The target was the CRISPR-associated endoribonuclease Cas2 from Verrucomicrobiae.

Target sequence: MLRLIAYDIAAPRRLARFAAVCQDFGVRVQKSLFECWLEQDAFDRLWDRLLAEMDGEEDSLIAYTLDQSAATKRRQAGTKAHLTDPVHLYVV

Starting nanobody (VHH), numbered sequentially along the chain: EVQLVESGGGLVQAGGSLRLSCAASGFTISDFVTTWYRQAPGKEREWVAAIGRTGYIRYADSVKGRFTISRDNSKNTVYLQMNSLKPEDTAVYYCNVKSYSDDYGLLYYWGQGTQVTVSS

All structures and binding outcomes here were predicted from models of the target–binder complex, and none was measured.

T35->V in the binder's CDR1 was predicted to have a neutral influence on binding. T35 had only grazed target A52, whereas valine, with a methyl in place of the hydroxyl, rested against it. The added nonpolar contact apparently counted for little by itself, and the starting design remained the current lead.

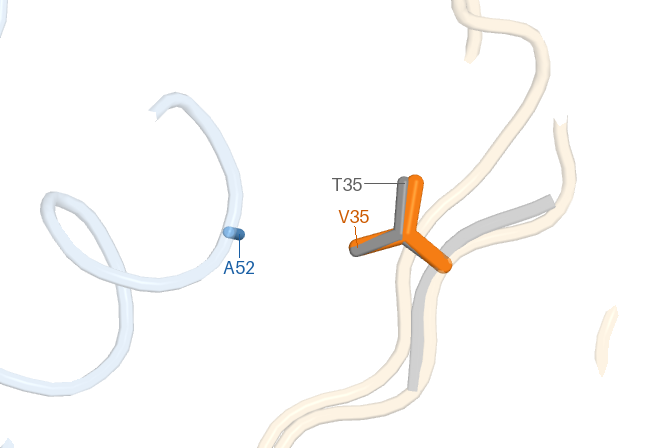
T35->V beside target A52, with the old side chain in gray, the new one in orange and the target in blue. Throughout, dashed lines are the polar contacts of just the one model drawn; the text counts only contacts that most of the models share.

With Y56->Q in CDR2, the current lead was predicted to remain the better binder. Binder Y56 had lain against target R49, and the glutamine variant could not be placed reliably on the target. An aromatic ring offers an arginine a broad, flat surface, which a flexible amide probably could not replace.

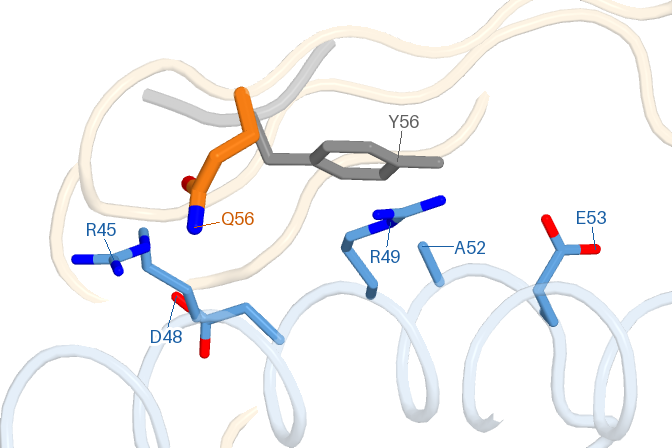
Y56->Q with target R45, D48, R49, A52 and E53.

If tested, R58->N in CDR2 was expected to come out behind the current lead. Binder R58 had formed a salt bridge with target E53 while lying against target R17, despite their like charges. Asparagine is too short and lacks the charge to fill that role, which may explain why the model found no dependable binding mode.

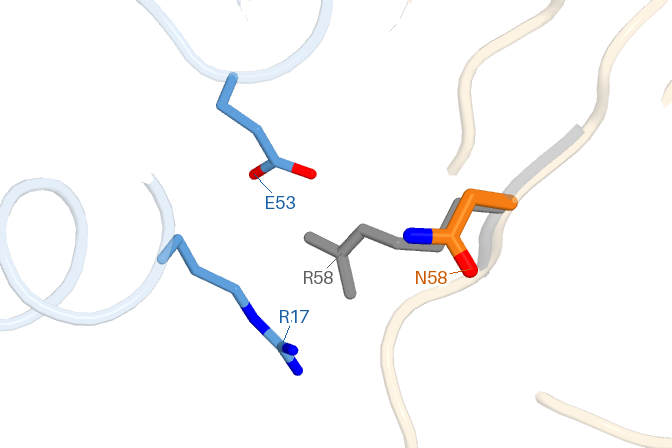
R58->N laid onto the earlier design's pose, with target R17 and E53.

L106->F in CDR3 was predicted to favor binding strongly. Binder L106 had only brushed target L51, M54 and G56, while the phenylalanine settled against G56, in a target loop. Glycine leaves the backbone exposed, and a flat ring probably covered that surface better than a branched leucine. This variant became the current lead.

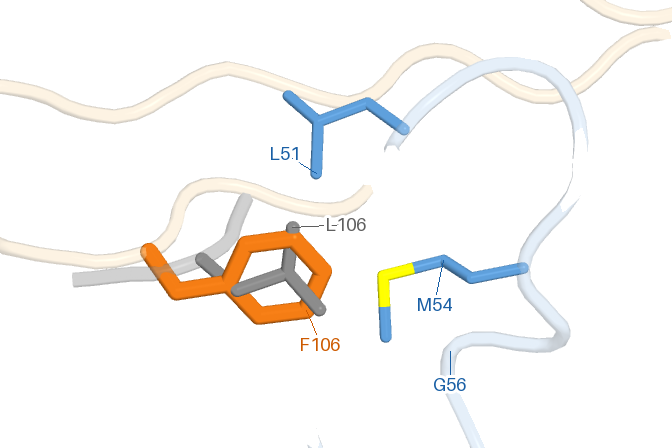
L106->F with target L51, M54 and G56.

With T54->N in CDR2, the current lead was predicted to be the better binder by a wide margin. Binder T54 had sat against the helical target residues D44, R45 and D48, hydrogen bonding to D48 through both backbone and side chain. The variant had no reliable placement. Asparagine can also form hydrogen bonds, so its longer, differently branched shape may have been the difficulty.

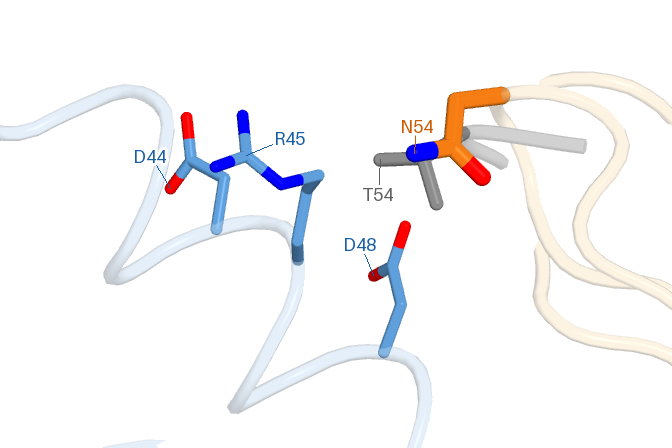
T54->N with target D44, R45 and D48.

R53->Y + G55->R + R58->K, all in CDR2, was expected to come out far behind the current lead. Binder R53 had made a salt bridge and a backbone hydrogen bond to target D48, and a hydrogen bond to the backbone of target D44. Binder G55 had skimmed D48, and R58 had paired with target E53. In the variant the binder shifted: its Y53 met target Q23 and the backbone of target R28, while its R55 and K58 found no lasting partner. Losing the salt bridges was a plausible cause, but no single mutation could be blamed.

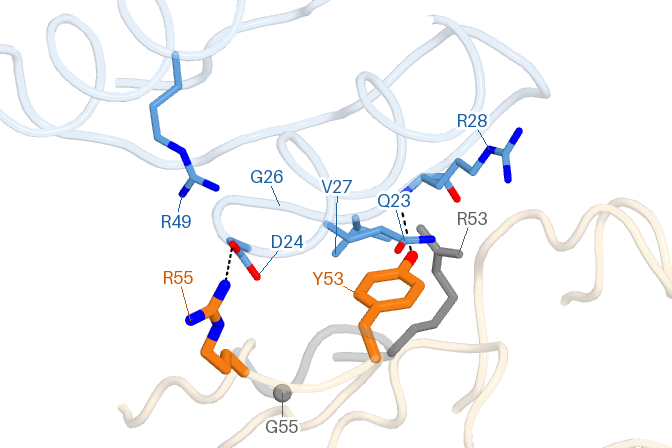
R53->Y and G55->R, with the old binder laid onto the new pose, near target Q23, D24, G26, V27, R28 and R49.

R58->F in CDR2 was predicted to disfavor binding strongly, and the model could not settle on a complex. Phenylalanine might in principle stack against target R17, but it cannot pair with target E53 as the arginine had. Together with the asparagine result, this suggested that the salt bridge was worth more than relief from the nearby like charge.

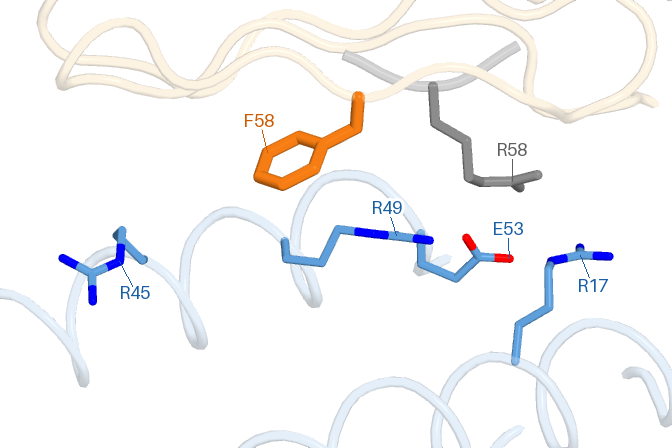
R58->F with target R17, R45, R49 and E53.

With V33->T in CDR1, the current lead was predicted to stay far ahead. Binder V33 had nestled against target D48, L51 and A52. Threonine kept the contacts with L51 and A52 and hydrogen bonded to D48, while binder R53 moved its salt bridge from target D48 to D44. The two side chains are nearly the same shape, so the cost probably came from putting a hydroxyl in a largely nonpolar spot, where it may also have competed with R53 for D48.

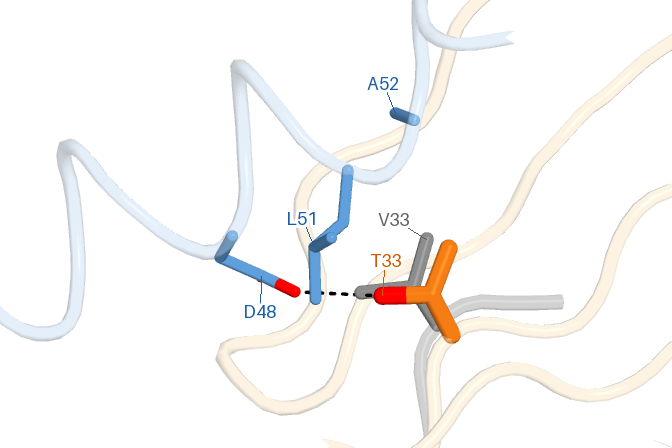
V33->T with target D48, L51 and A52.

If tested, D102->Y in CDR3 was expected to come out ahead of the current lead. Neither the aspartate nor the tyrosine kept a persistent contact with the target, and elsewhere binder Y56 lost its contact with target A52. The contacts did not explain the gain, though an indirect effect on the loop was possible. The variant, carrying F106 and Y102, became the current lead.

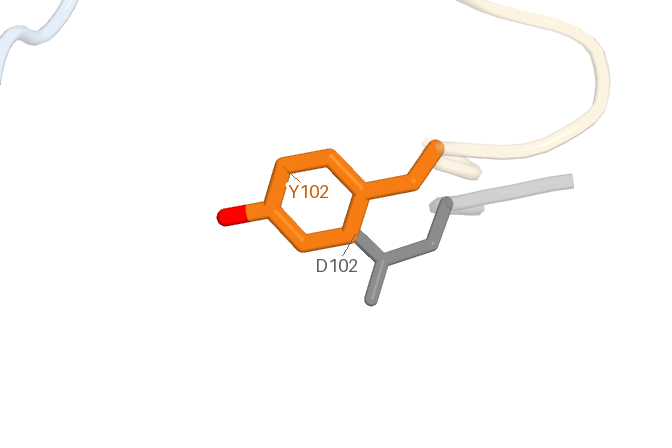
D102->Y, with no target residue close enough to be drawn.

F106->R in CDR3 was predicted to disfavor binding. The phenylalanine had covered target G56, but the arginine held no stable contact. Binder Y56 regained target A52, while binder R53 lost its close fit against target D48 and binder K98 lost its hydrogen bond to the backbone of target M54. As with the earlier leucine, the comparison pointed to an aromatic ring as the better partner for this loop.

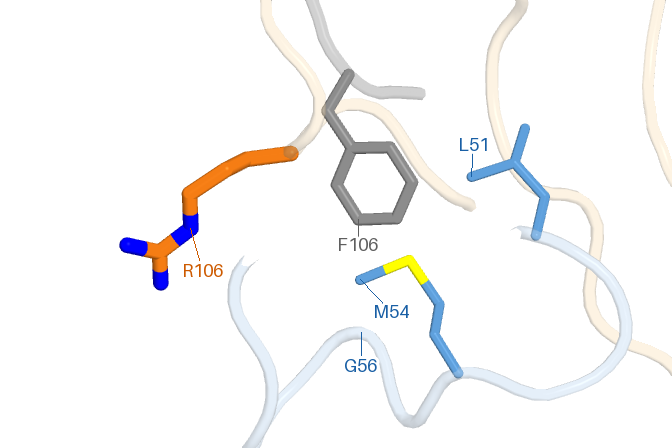
F106->R with target L51, M54 and G56.

With Y100->K in CDR3, the current lead was predicted to be much the better binder. Binder Y100 had leaned on the target's W47, whereas lysine only grazed that residue and target L51. Binder K98 again lost its hydrogen bond to the target M54 backbone, although binder R58 drew closer to target E53. A thin, charged chain was probably a poor substitute for ring-to-ring contact.

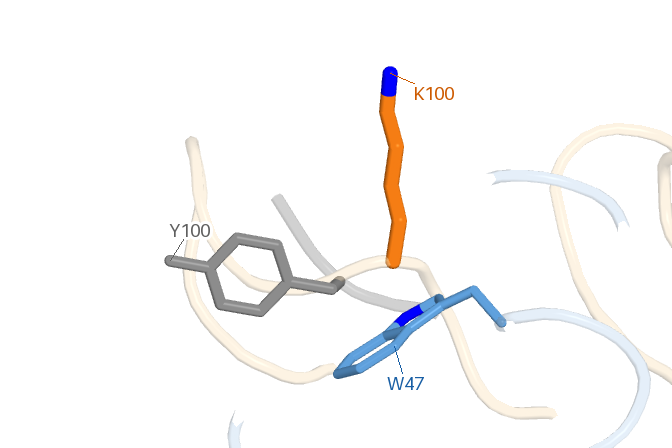
Y100->K with target W47.

Y100->W in CDR3 was expected to come out about level with the current lead. Tryptophan preserved the contact with the target's W47, consistent with either aromatic ring serving there. Elsewhere, binder W110 gained a hydrogen bond to target E57, and binder T54 stopped pressing against target D44, R45 and D48. The current lead was kept.

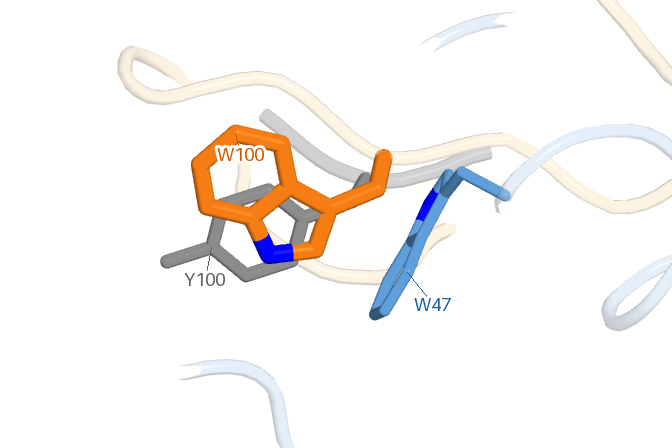
Y100->W with target W47.

V33->T + K98->A + Y108->H, in CDR1 and CDR3, was predicted to disfavor binding strongly, and no trustworthy complex emerged. In the current lead, V33 touched target D48, L51 and A52, and K98 lay along target L51 and M54, hydrogen bonding to their backbone. Binder Y108 rested on target G56 and E57, with a hydrogen bond to the G56 backbone. Alanine could not reproduce the lysine's bonds, but V33->T had already been very costly alone, so the other mutations could not be judged.

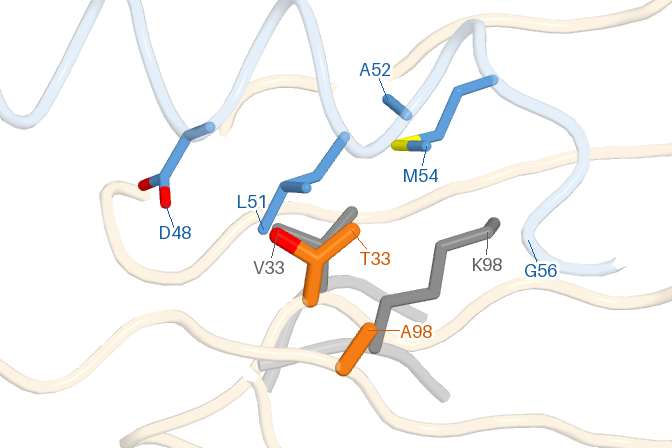
V33->T and K98->A with target D48, L51, A52, M54 and G56.

With V33->Y + S99->V + Y100->L, in CDR1 and CDR3, the current lead was predicted to remain far superior. The variant's position on the target was uncertain. Tyrosine may have been too large for the space V33 occupied against target D48, L51 and A52, and leucine removed the ring facing the target's W47. Binder S99 had made only glancing contact with target L51. These effects could not be separated.

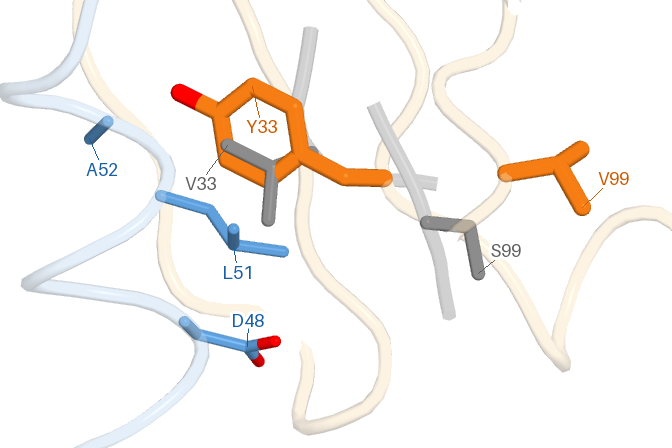
V33->Y and S99->V with target D48, L51 and A52.

If tested, T35->V + Y100->W + Y108->D, in CDR1 and CDR3, was expected to come out ahead of the current lead. Binder V35 closed up against target A52, and W100 kept the contact with the target's W47. D108 only skimmed target G56 and E57, giving up the tyrosine's close fit and backbone hydrogen bond. Binder A50 also eased away from target A52, and binder T54 from target D44 and D48.

The contacts offered no clear reason for the gain. T35->V and Y100->W had each been neutral alone, the former in an earlier background, and Y108->D was never tried by itself, so the credit belonged to the combination. All three were carried forward in the new current lead.

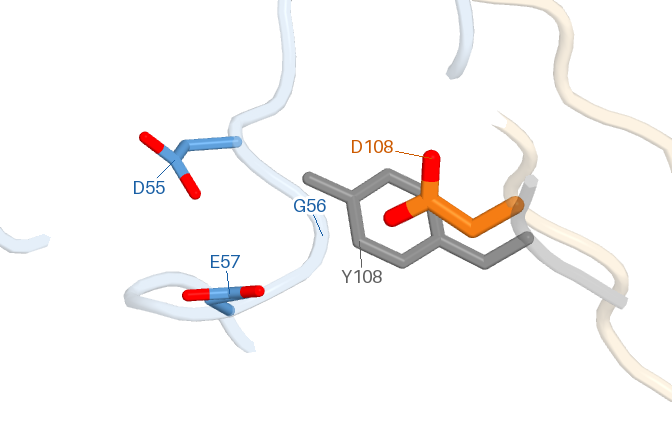
Y108->D with target D55, G56 and E57.

T54->N + K98->V + F106->I, in CDR2 and CDR3, was predicted to disfavor binding strongly, leaving no credible binding mode. Binder T54 by now only brushed target R45 and D48, but K98 still lay against target M54 and bonded to its backbone, and F106 covered target G56. Valine lacks the lysine's amino group and isoleucine the flat ring. Either loss could have mattered, as could T54->N, which had been very unfavorable alone.

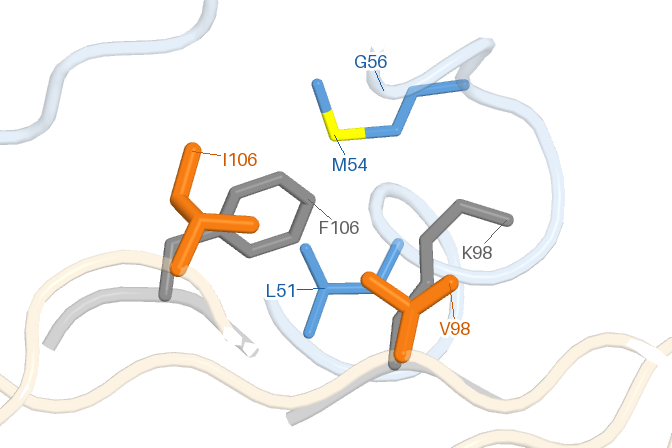
F106->I and K98->V laid onto the earlier design's pose, with target L51, M54 and G56.

With R58->Y in CDR2, the current lead was predicted to remain the better binder. The tyrosine gave up the arginine's contact with target R17 and its salt bridge to target E53, and lay against target R49 instead. Binder Y56 moved from R49 to target R45. The new ring contacts apparently did not repay the lost charge pair, in line with the asparagine and phenylalanine results.

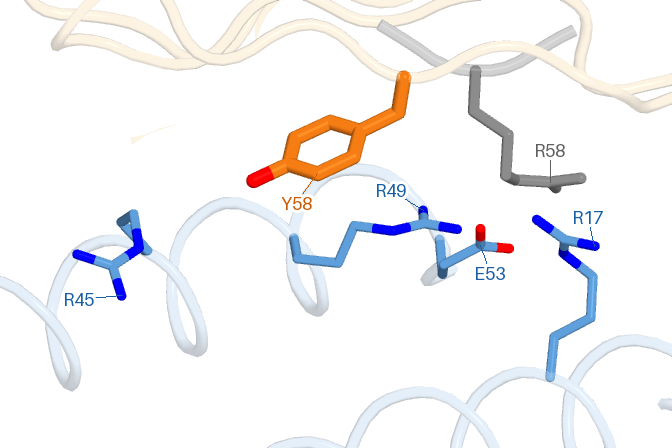
R58->Y with target R17, R45, R49 and E53.

A50->Q + R53->Y + R58->E, all in CDR2, was expected to come out far behind the current lead, and the model could not place it with confidence. It removed the salt bridges from binder R53 to target D48 and from binder R58 to target E53, putting an acid where E53 could repel it. Glutamine also added bulk where binder A50 had just reached target A52. Any of these could have contributed.

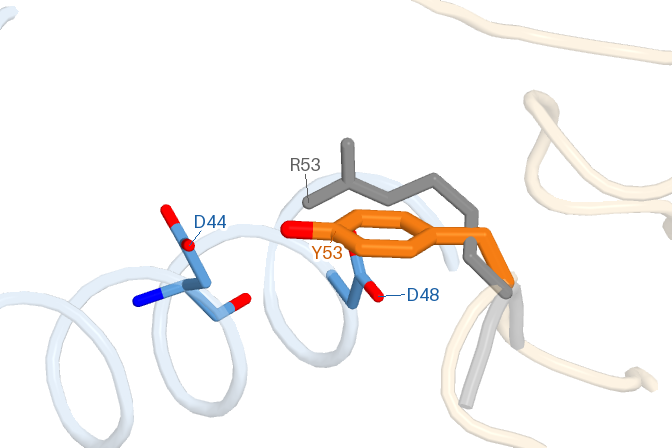
R53->Y laid onto the earlier design's pose, with target D44 and D48.

V33->P + Y56->L + S99->R, spread over all three CDRs, was predicted to disfavor binding strongly, again without a reliable complex. Proline may have distorted the backbone where V33 met target D48, L51 and A52. Leucine removed the ring beside target R49, and arginine put a large charged group where S99 had grazed target L51. Their individual shares remained unknown.

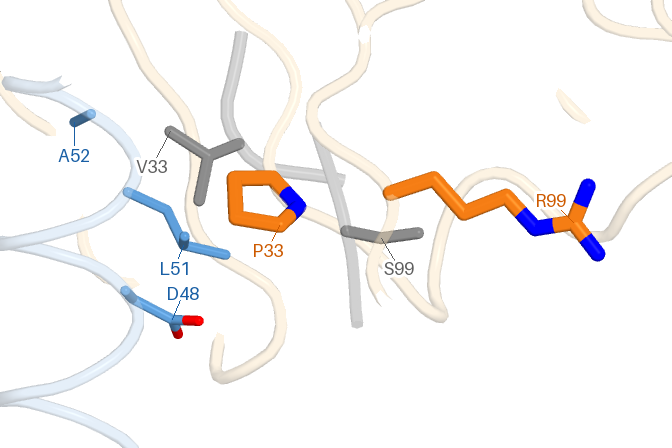
V33->P and S99->R with target D48, L51 and A52.

The best design overall carried T35->V + Y100->W + D102->Y + L106->F + Y108->D. It had a confidently modeled interface and was predicted to bind far better than the starting nanobody.

Final sequence: EVQLVESGGGLVQAGGSLRLSCAASGFTISDFVTVWYRQAPGKEREWVAAIGRTGYIRYADSVKGRFTISRDNSKNTVYLQMNSLKPEDTAVYYCNVKSWSYDYGFLDYWGQGTQVTVSS

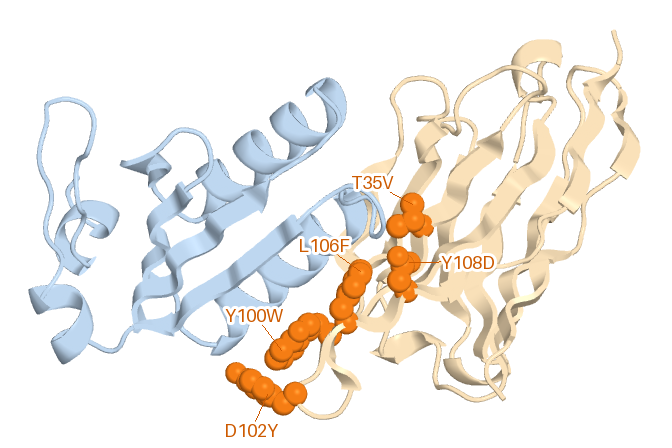
The whole final complex, with the target in pale blue, the binder in pale orange and the side chains that differ from the start as orange spheres.

Against this target, the predictions favored a nonpolar center flanked by salt bridges and aromatic rings. Target L51 and A52 were best met by a small hydrophobic residue at binder position 33, with valine also accepted at 35, and the binder's framework W47 hydrogen bonded to the A52 backbone. Binder R53 and R58 paired with target D48 and E53, and K98 bonded to the target M54 backbone, although R53 and K98 were changed only in combinations. Rings were favored at binder position 56 against target R49, at 100 (tyrosine or tryptophan) against the target's W47, and at 106 (phenylalanine) over target G56. Binder Y102 helped for reasons the contacts did not show, and the ring at 108 proved dispensable in the final combination.

The predictions argued against a hydroxyl at binder position 33, asparagine at 54, glutamine at 56, uncharged replacements for R58, and long positive side chains in place of the rings at 100 and 106.